A protein surface that mixes exposed aromatic rings with polar groups poses a double problem: a binder has to cover the greasy parts closely while replacing the hydrogen bonds that the polar parts lose when water leaves. This site, on a putative nucleotidyltransferase from Bacteroidota, was such a surface, built from helices and a short stretch of strand. The binder was a nanobody of 115 residues.

Target sequence: MEIINIHTKTLERLCQKYSVKRMYVFGSVTTPLFTQESDLDFLIDFDDKLDFATYANNFFLLQEELSNLFHRKIDLITEKSLRNPYLIESINASKKMIYGSE

Starting nanobody: EVQLVESGGGLVQAGESLRLSCAASGSIAGAYGVGWYRQPPGKQREGVAAILSDGLRLYAESVKGRFAISKANAKNTVYLQMNSLRPEDTAVYYCKVYRPGASYWGQGTQVTVSS

Backbone model:
Amino acid sequence: MEIINIHTKTLERLCQKYSVKRMYVFGSVTTPLFTQESDLDFLIDFDDKLDFATYANNFFLLQEELSNLFHRKIDLITEKSLRNPYLIESINASKKMIYGSE
Amino acid sequence: EVQLVESGGGLVQAGESLRLSCAASGSIAGAYGVGWYRQPPGKQREGVAAILSDGLRLYAESVKGRFAISKANAKNTVYLQMNSLRPEDTAVYYCKVYRPGASYWGQGTQVTVSS
């Protein structure tokens, strides 16, 4: 979590800039198993009112900016893409909110 | 550098179907997303469909239920299945691939739907 905490203000700006309603981190970054070789896994939900063009553009730009910020592979997952109940359970067990409210 | 080549366009009657293909010269597996855009005669280019890197599919409201986007990463190919075509679907259709640091467009393929 240290790598996330040093970038809190930047992450807040990115969420505001790209209309992110909620952002979580999950997986190894939330555990002692996190290493210099670990990917960063983000779960997001955008504002409900975004049209196609804005939604797609914001997803692409946010992914690029996170990759540039952290200098490692970023897995960016939207809440709307989740279907597999076992994956959902695993994410929910480790996720930590870093922006927004429930 | 990725080059994109669209195919499958043509002239069809309203109610018919077409399948567009977009062949990429390089891997699309690491892309942030892939999509189809179109430019109707005398209008600005507009988004039609996209697949995001997490697998989410987005569609313009005007094509929901009629068009389906898909991809085959092993073939470096993006598809657009277009069913129940209407004259207002007439446009040049462009494939787009979003990669880290850059995005790439195809040359376009003409789709003409007559009534």

All the structures here were predicted by computer, and the outcomes were calculated from their interfaces, with nothing measured. Residues are numbered sequentially along each chain, without an antibody numbering scheme.

At the start, the nanobody's CDR2 loop lay across the target's Phe52, Tyr55, Phe59 and Phe60 and reached Thr78 and Ser81, while CDR1 and CDR3 met the helix bearing Gln63 and Glu64. Each trial changed the incumbent, the best design up to that point, and was compared with it.

The first trial changed leucine 52 to histidine in CDR2 and proline 100 to histidine in CDR3, and the result was far less likely to bind, by the model. Leu52 had packed against the target's Tyr55, Phe59 and Phe60, whereas Pro100 only grazed Glu64. The variant could not be placed reliably on the target. A polar ring may sit poorly among those aromatics, but the two changes could not be judged separately.

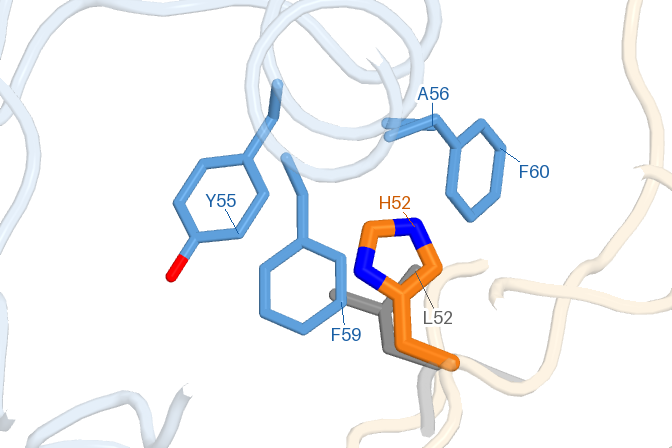
Leucine 52 to histidine, laid onto the earlier design's pose near Tyr55, Phe59 and Phe60, with the old side chain gray, the new one orange and target residues blue. The close-ups each come from a single predicted structure, whose polar contacts are dashed; only those that persist from model to model count as bonds in the text.

Changing tyrosine 32 to asparagine, in CDR1, made predicted binding much less likely. The tyrosine had rested on the target's Phe60, Gln63 and Glu64 and hydrogen-bonded to Glu64. Asparagine kept only the packing on Gln63. It can donate hydrogen bonds too, but it was probably too short to reach the carboxylate or cover Phe60.

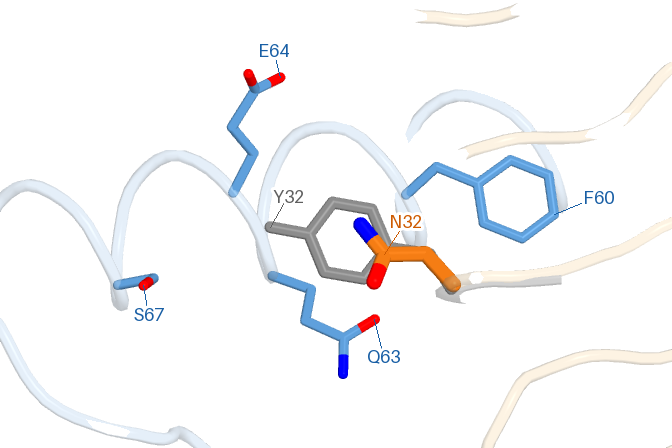
Tyrosine 32 to asparagine, beside the target's Phe60, Gln63 and Glu64.

With leucine 52 changed to valine, the model rated the nanobody far less likely to bind. No trustworthy pose emerged. Valine is hydrophobic but shorter and branched close to the backbone, which suggested that this position needed reach as well as greasiness to meet the target's rings.

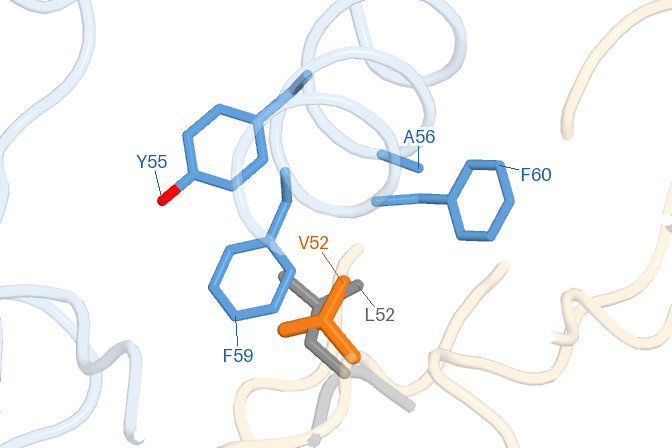
Leucine 52 to valine, with the target's Tyr55, Phe59 and Phe60.

The next trial, leucine 56 to alanine in CDR2, left the design less likely to bind in the prediction. Leucine had packed against the target's Tyr55, Lys80 and Ser81, while alanine merely brushed Thr78 and Ser81. A lone methyl group presumably left much of that surface uncovered.

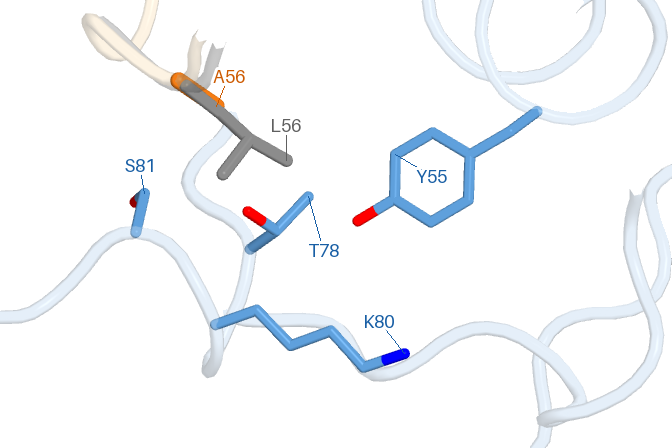
Leucine 56 to alanine, near the target's Tyr55, Thr78, Lys80 and Ser81.

Leucine 58 to tyrosine, also in CDR2, sharply lowered the modelled likelihood of binding. The leucine had nestled against the target's Phe52, Tyr55 and Ala56, and its replacement gave no convincing complex. Aromatic neighbours need not welcome another ring, and this longer, stiffer side chain may not have fitted.

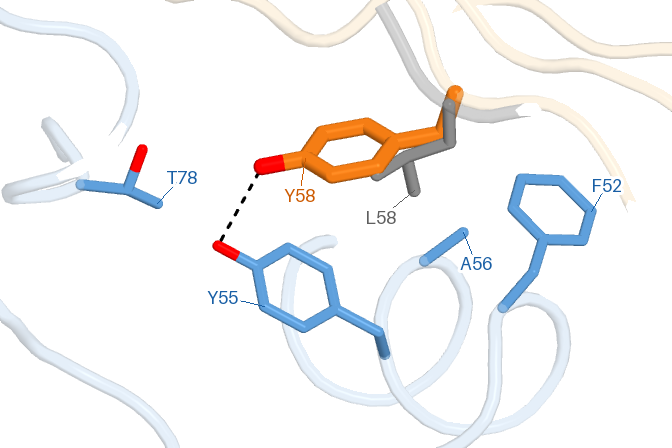
Leucine 58 to tyrosine, beside the target's Phe52, Tyr55 and Ala56.

One trial paired aspartate 54 to arginine with leucine 56 to phenylalanine, both in CDR2; by the model, it was much less likely to bind. Asp54 had packed on the target's Phe59, Ile77, Thr78 and Ser81, hydrogen-bonding to Ser81 and to both the side chain and backbone of Thr78. The variant's pose was uncertain. Arginine could hardly mimic a compact hydrogen-bond acceptor, although the added bulk at 56 may also have mattered.

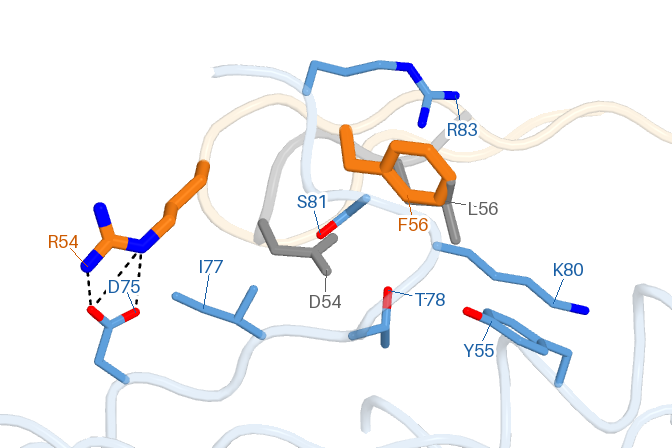
Aspartate 54 to arginine and leucine 56 to phenylalanine, near the target's Tyr55, Ile77, Thr78, Lys80 and Ser81.

When leucine 56 was changed to asparagine, predicted binding became far less likely. The model found no dependable arrangement of the two proteins. Asparagine is close to leucine in size, so the likely trouble was a polar amide against the target's Tyr55 ring and the hydrocarbon part of Lys80. Like alanine, it offered little nonpolar surface.

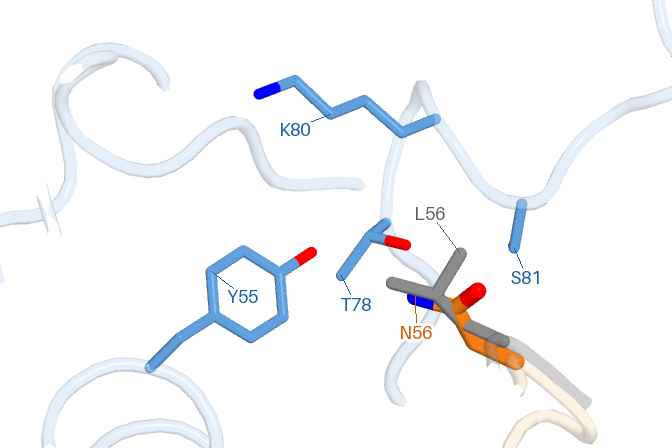
Leucine 56 to asparagine, with the target's Tyr55, Lys80 and Ser81.

Tyrosine 32 to phenylalanine, together with aspartate 54 to tyrosine, gave a design the model considered far less likely to bind. The first change removed the hydroxyl that could bond to the target's Glu64, and the second replaced the carboxylate facing Thr78 and Ser81 with a large ring. Either could have accounted for the lack of a credible pose.

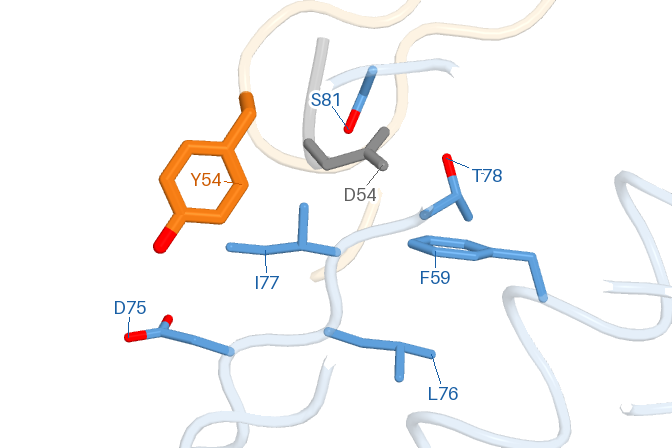
Aspartate 54 to tyrosine, near the target's Phe59, Ile77, Thr78 and Ser81.

Changing leucine 52 to tyrosine and serine 53 to glutamine made the nanobody much less likely to bind, in the model's estimate. Ser53, in CDR2, had hydrogen-bonded to the target's Gln63. With no reliable complex to inspect, a buried hydroxyl at 52 and crowding at 53 both remained possible explanations.

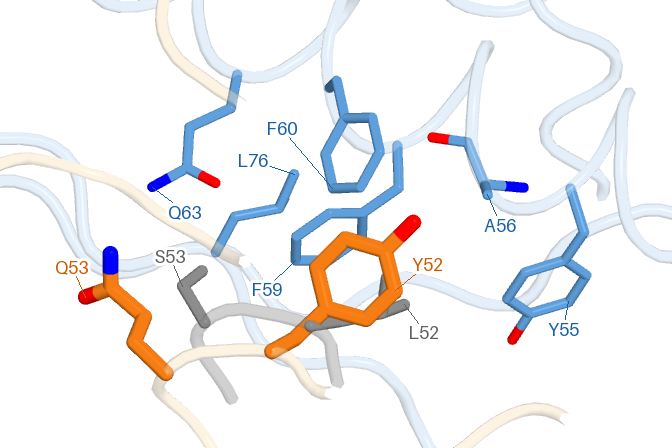
Leucine 52 to tyrosine and serine 53 to glutamine, laid onto the earlier design's pose near the target's Tyr55, Phe59, Phe60 and Gln63.

Changing leucine 52 to phenylalanine made the nanobody more likely to bind, by the model, and this became the incumbent. The new ring kept the packing on the target's Tyr55 and Phe59 and touched Ala56 in place of Phe60, while the binder's Leu58 lost its own contact with Ala56. A broad, wholly nonpolar ring probably filled this hollow better. That reading fitted valine being too small, and histidine and tyrosine carrying polar atoms, although neither of those rings was tested alone.

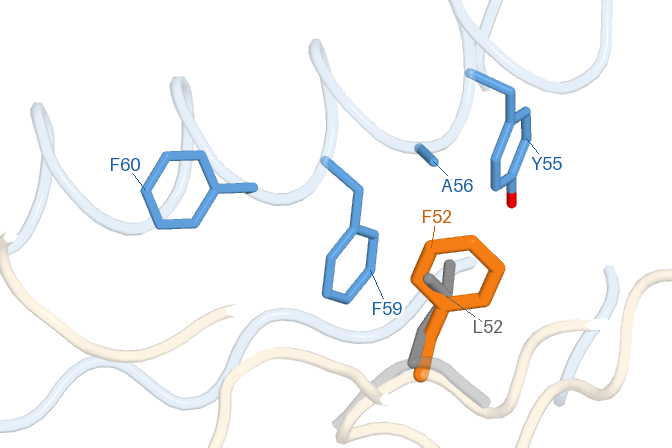
Leucine 52 to phenylalanine, among the target's Tyr55, Ala56, Phe59 and Phe60.

After the binder's tyrosine 59 was changed to methionine, at the end of CDR2, the design was about as likely to bind as before, by the model. Both side chains only skimmed the target's Phe52, so little seemed to depend on this position. The bond from the binder's Ser53 to the target's Gln63 also disappeared. The incumbent stayed.

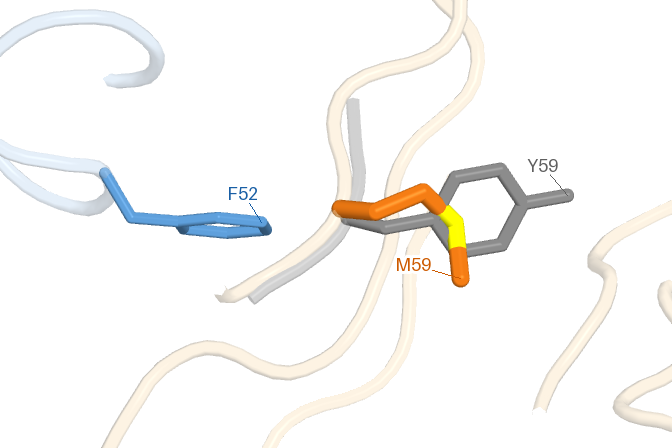
Tyrosine 59 to methionine, beside the target's Phe52.

Glycine 30 to aspartate in CDR1, combined with arginine 57 to leucine in CDR2, raised the predicted likelihood of binding, and both were carried forward. Neither position touched the target consistently, before or after, and the bond from the binder's Ser53 to Gln63 was lost. The contacts therefore did not explain the gain, and neither change could be credited alone.

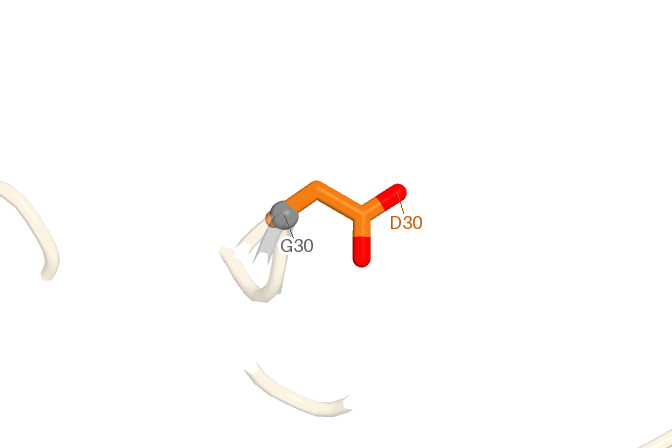
Glycine 30 to aspartate, with no target residue close enough to be drawn.

A trial of tyrosine 98 to glutamine, in CDR3, produced a design more likely to bind according to the model, and it took over as incumbent. Tyrosine had been packing on the target's Ala56 and Phe60, and glutamine kept only Phe60. Meanwhile, the binder's Phe52 gained contact with Phe60, and Ser53 recovered its bond to Gln63. The slimmer side chain may have given the neighbouring CDR2 loop room to settle.

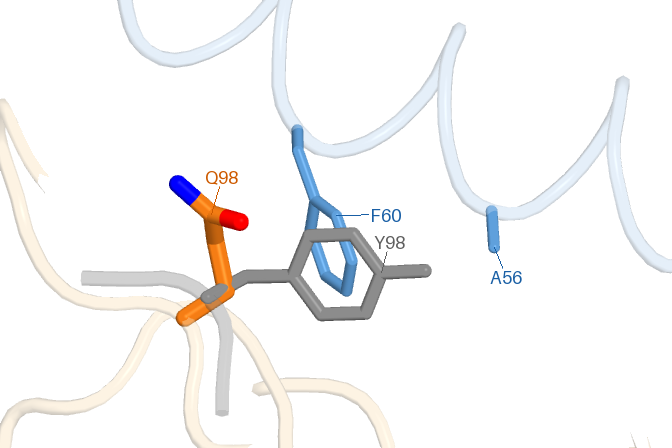
Tyrosine 98 to glutamine, near the target's Ala56 and Phe60.

Leucine 56 to isoleucine with proline 100 to arginine left the modelled likelihood of binding essentially unchanged, and neither was kept. Isoleucine held on to the target's Lys80 and Ser81 but lost Tyr55, while arginine packed on Ser67 and hydrogen-bonded to Asn68. The binder's Asp54 gained packing on Thr78 but lost its bond to Ser81. These gains and losses may have cancelled.

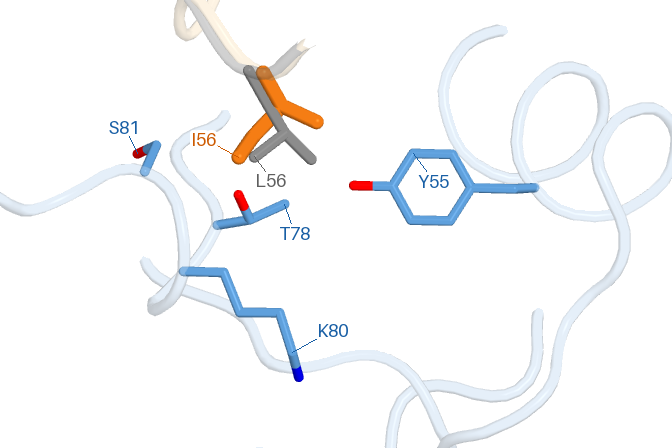
Leucine 56 to isoleucine, with the target's Tyr55, Lys80 and Ser81.

By the model, changing tyrosine 32 to glycine made binding less likely. Glycine made only glancing contact with the target's Phe59, Phe60 and Gln63, and Glu64 lost its hydrogen bonds from both the tyrosine and the backbone of the binder's Gly101. As with asparagine, the loss of the ring and its hydroxyl was the probable cause. The drop was milder this time, but it was against a different incumbent.

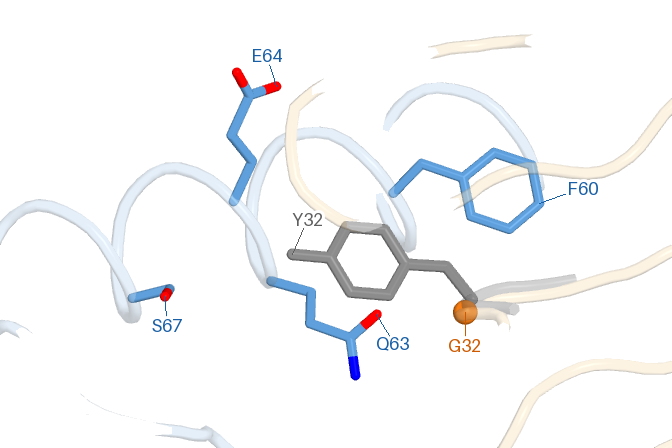
Tyrosine 32 to glycine, beside the target's Phe60, Gln63 and Glu64.

Aspartate 54 to phenylalanine was far less likely to bind than the incumbent, in the prediction. The variant had no well-defined pose. Here position 54 was changed alone, and a bulky ring unable to hydrogen-bond to the target's Thr78 and Ser81 appeared to be a poor substitute, despite the hydrophobic Phe59 and Ile77 nearby.

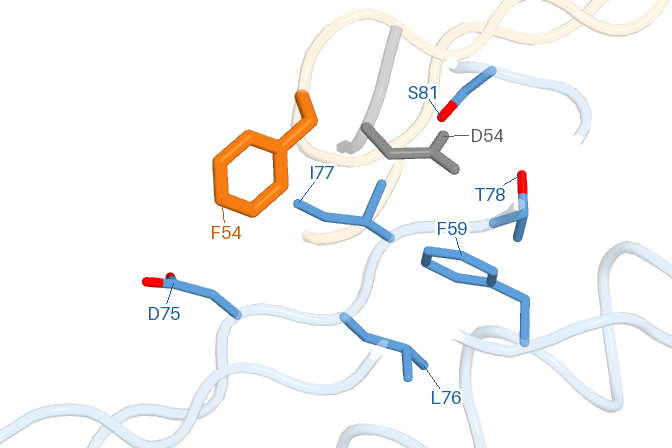
Aspartate 54 to phenylalanine, near the target's Phe59, Ile77, Thr78 and Ser81.

Combining aspartate 54 to tyrosine with glycine 101 to lysine, in CDR3, made computed binding much less likely. Gly101 had offered its backbone to the target's Glu64. A lysine might in principle pair with that acid, but the model could not settle on a complex. The result matched every other replacement of Asp54, leaving the lysine's own effect unknown.

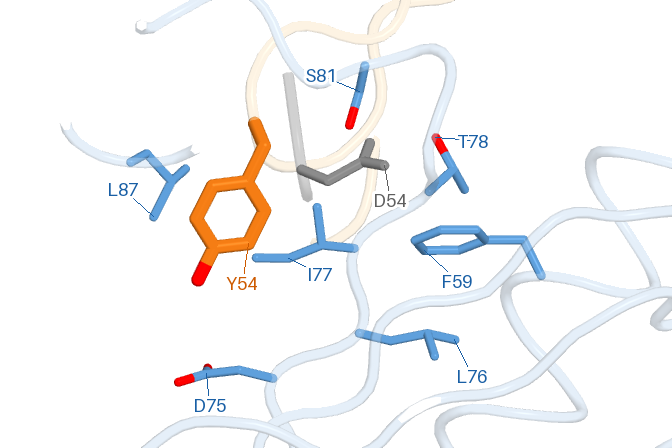
Aspartate 54 to tyrosine, with the target's Phe59, Ile77, Thr78 and Ser81.

With glycine 33 changed to arginine in CDR1, the nanobody was far less likely to bind, by the model. Glycine had only just touched the target's Phe60, and the variant could not be positioned with any certainty. A long, charged side chain probably had no room against this hydrophobic face, so even a lightly touching position could matter.

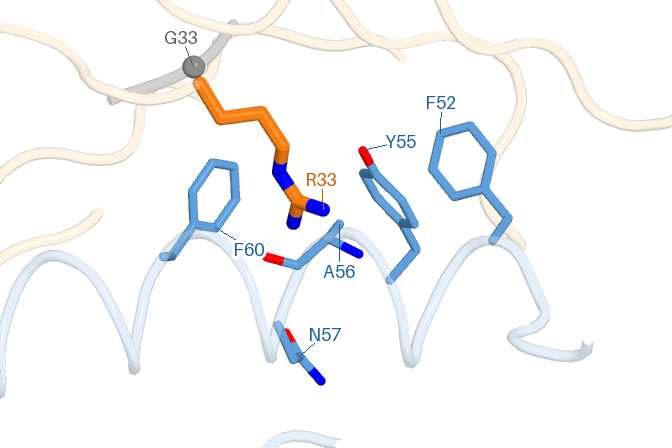
Glycine 33 to arginine, laid onto the earlier design's pose near the target's Phe52, Tyr55, Ala56 and Phe60.

The best design overall carried glycine 30 to aspartate, leucine 52 to phenylalanine, arginine 57 to leucine and tyrosine 98 to glutamine. By the model, it was far more likely to bind than the starting nanobody, and its interface was predicted with confidence.

Final nanobody: EVQLVESGGGLVQAGESLRLSCAASGSIADAYGVGWYRQPPGKQREGVAAIFSDGLLLYAESVKGRFAISKANAKNTVYLQMNSLRPEDTAVYYCKVQRPGASYWGQGTQVTVSS

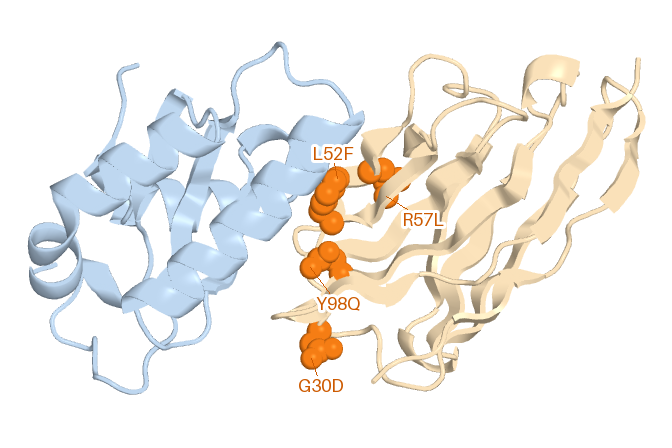
The whole final complex, with the target pale blue, the binder pale orange and side chains that differ from the start as orange spheres.

The predictions favored a binder that covered the target's aromatic face with well-fitted nonpolar side chains: phenylalanine at binder position 52 against Tyr55, Ala56, Phe59 and Phe60, leucines at 56 and 58 flanking Tyr55, and Ala50 and the framework residue Tyr37 against the target's Phe52. At the polar margins, they favored a compact acceptor, Asp54, for the target's Thr78 and Ser81, and Tyr32 for Glu64, supported by the backbone of Gly101. Glutamine was preferred to tyrosine at 98, while the bond from Ser53 to Gln63 seemed dispensable. The changes to avoid, on these predictions, were shrinking 32, 52 or 56, putting polar groups at 56 and probably at 52, and forcing large side chains into 33, 54 or 58.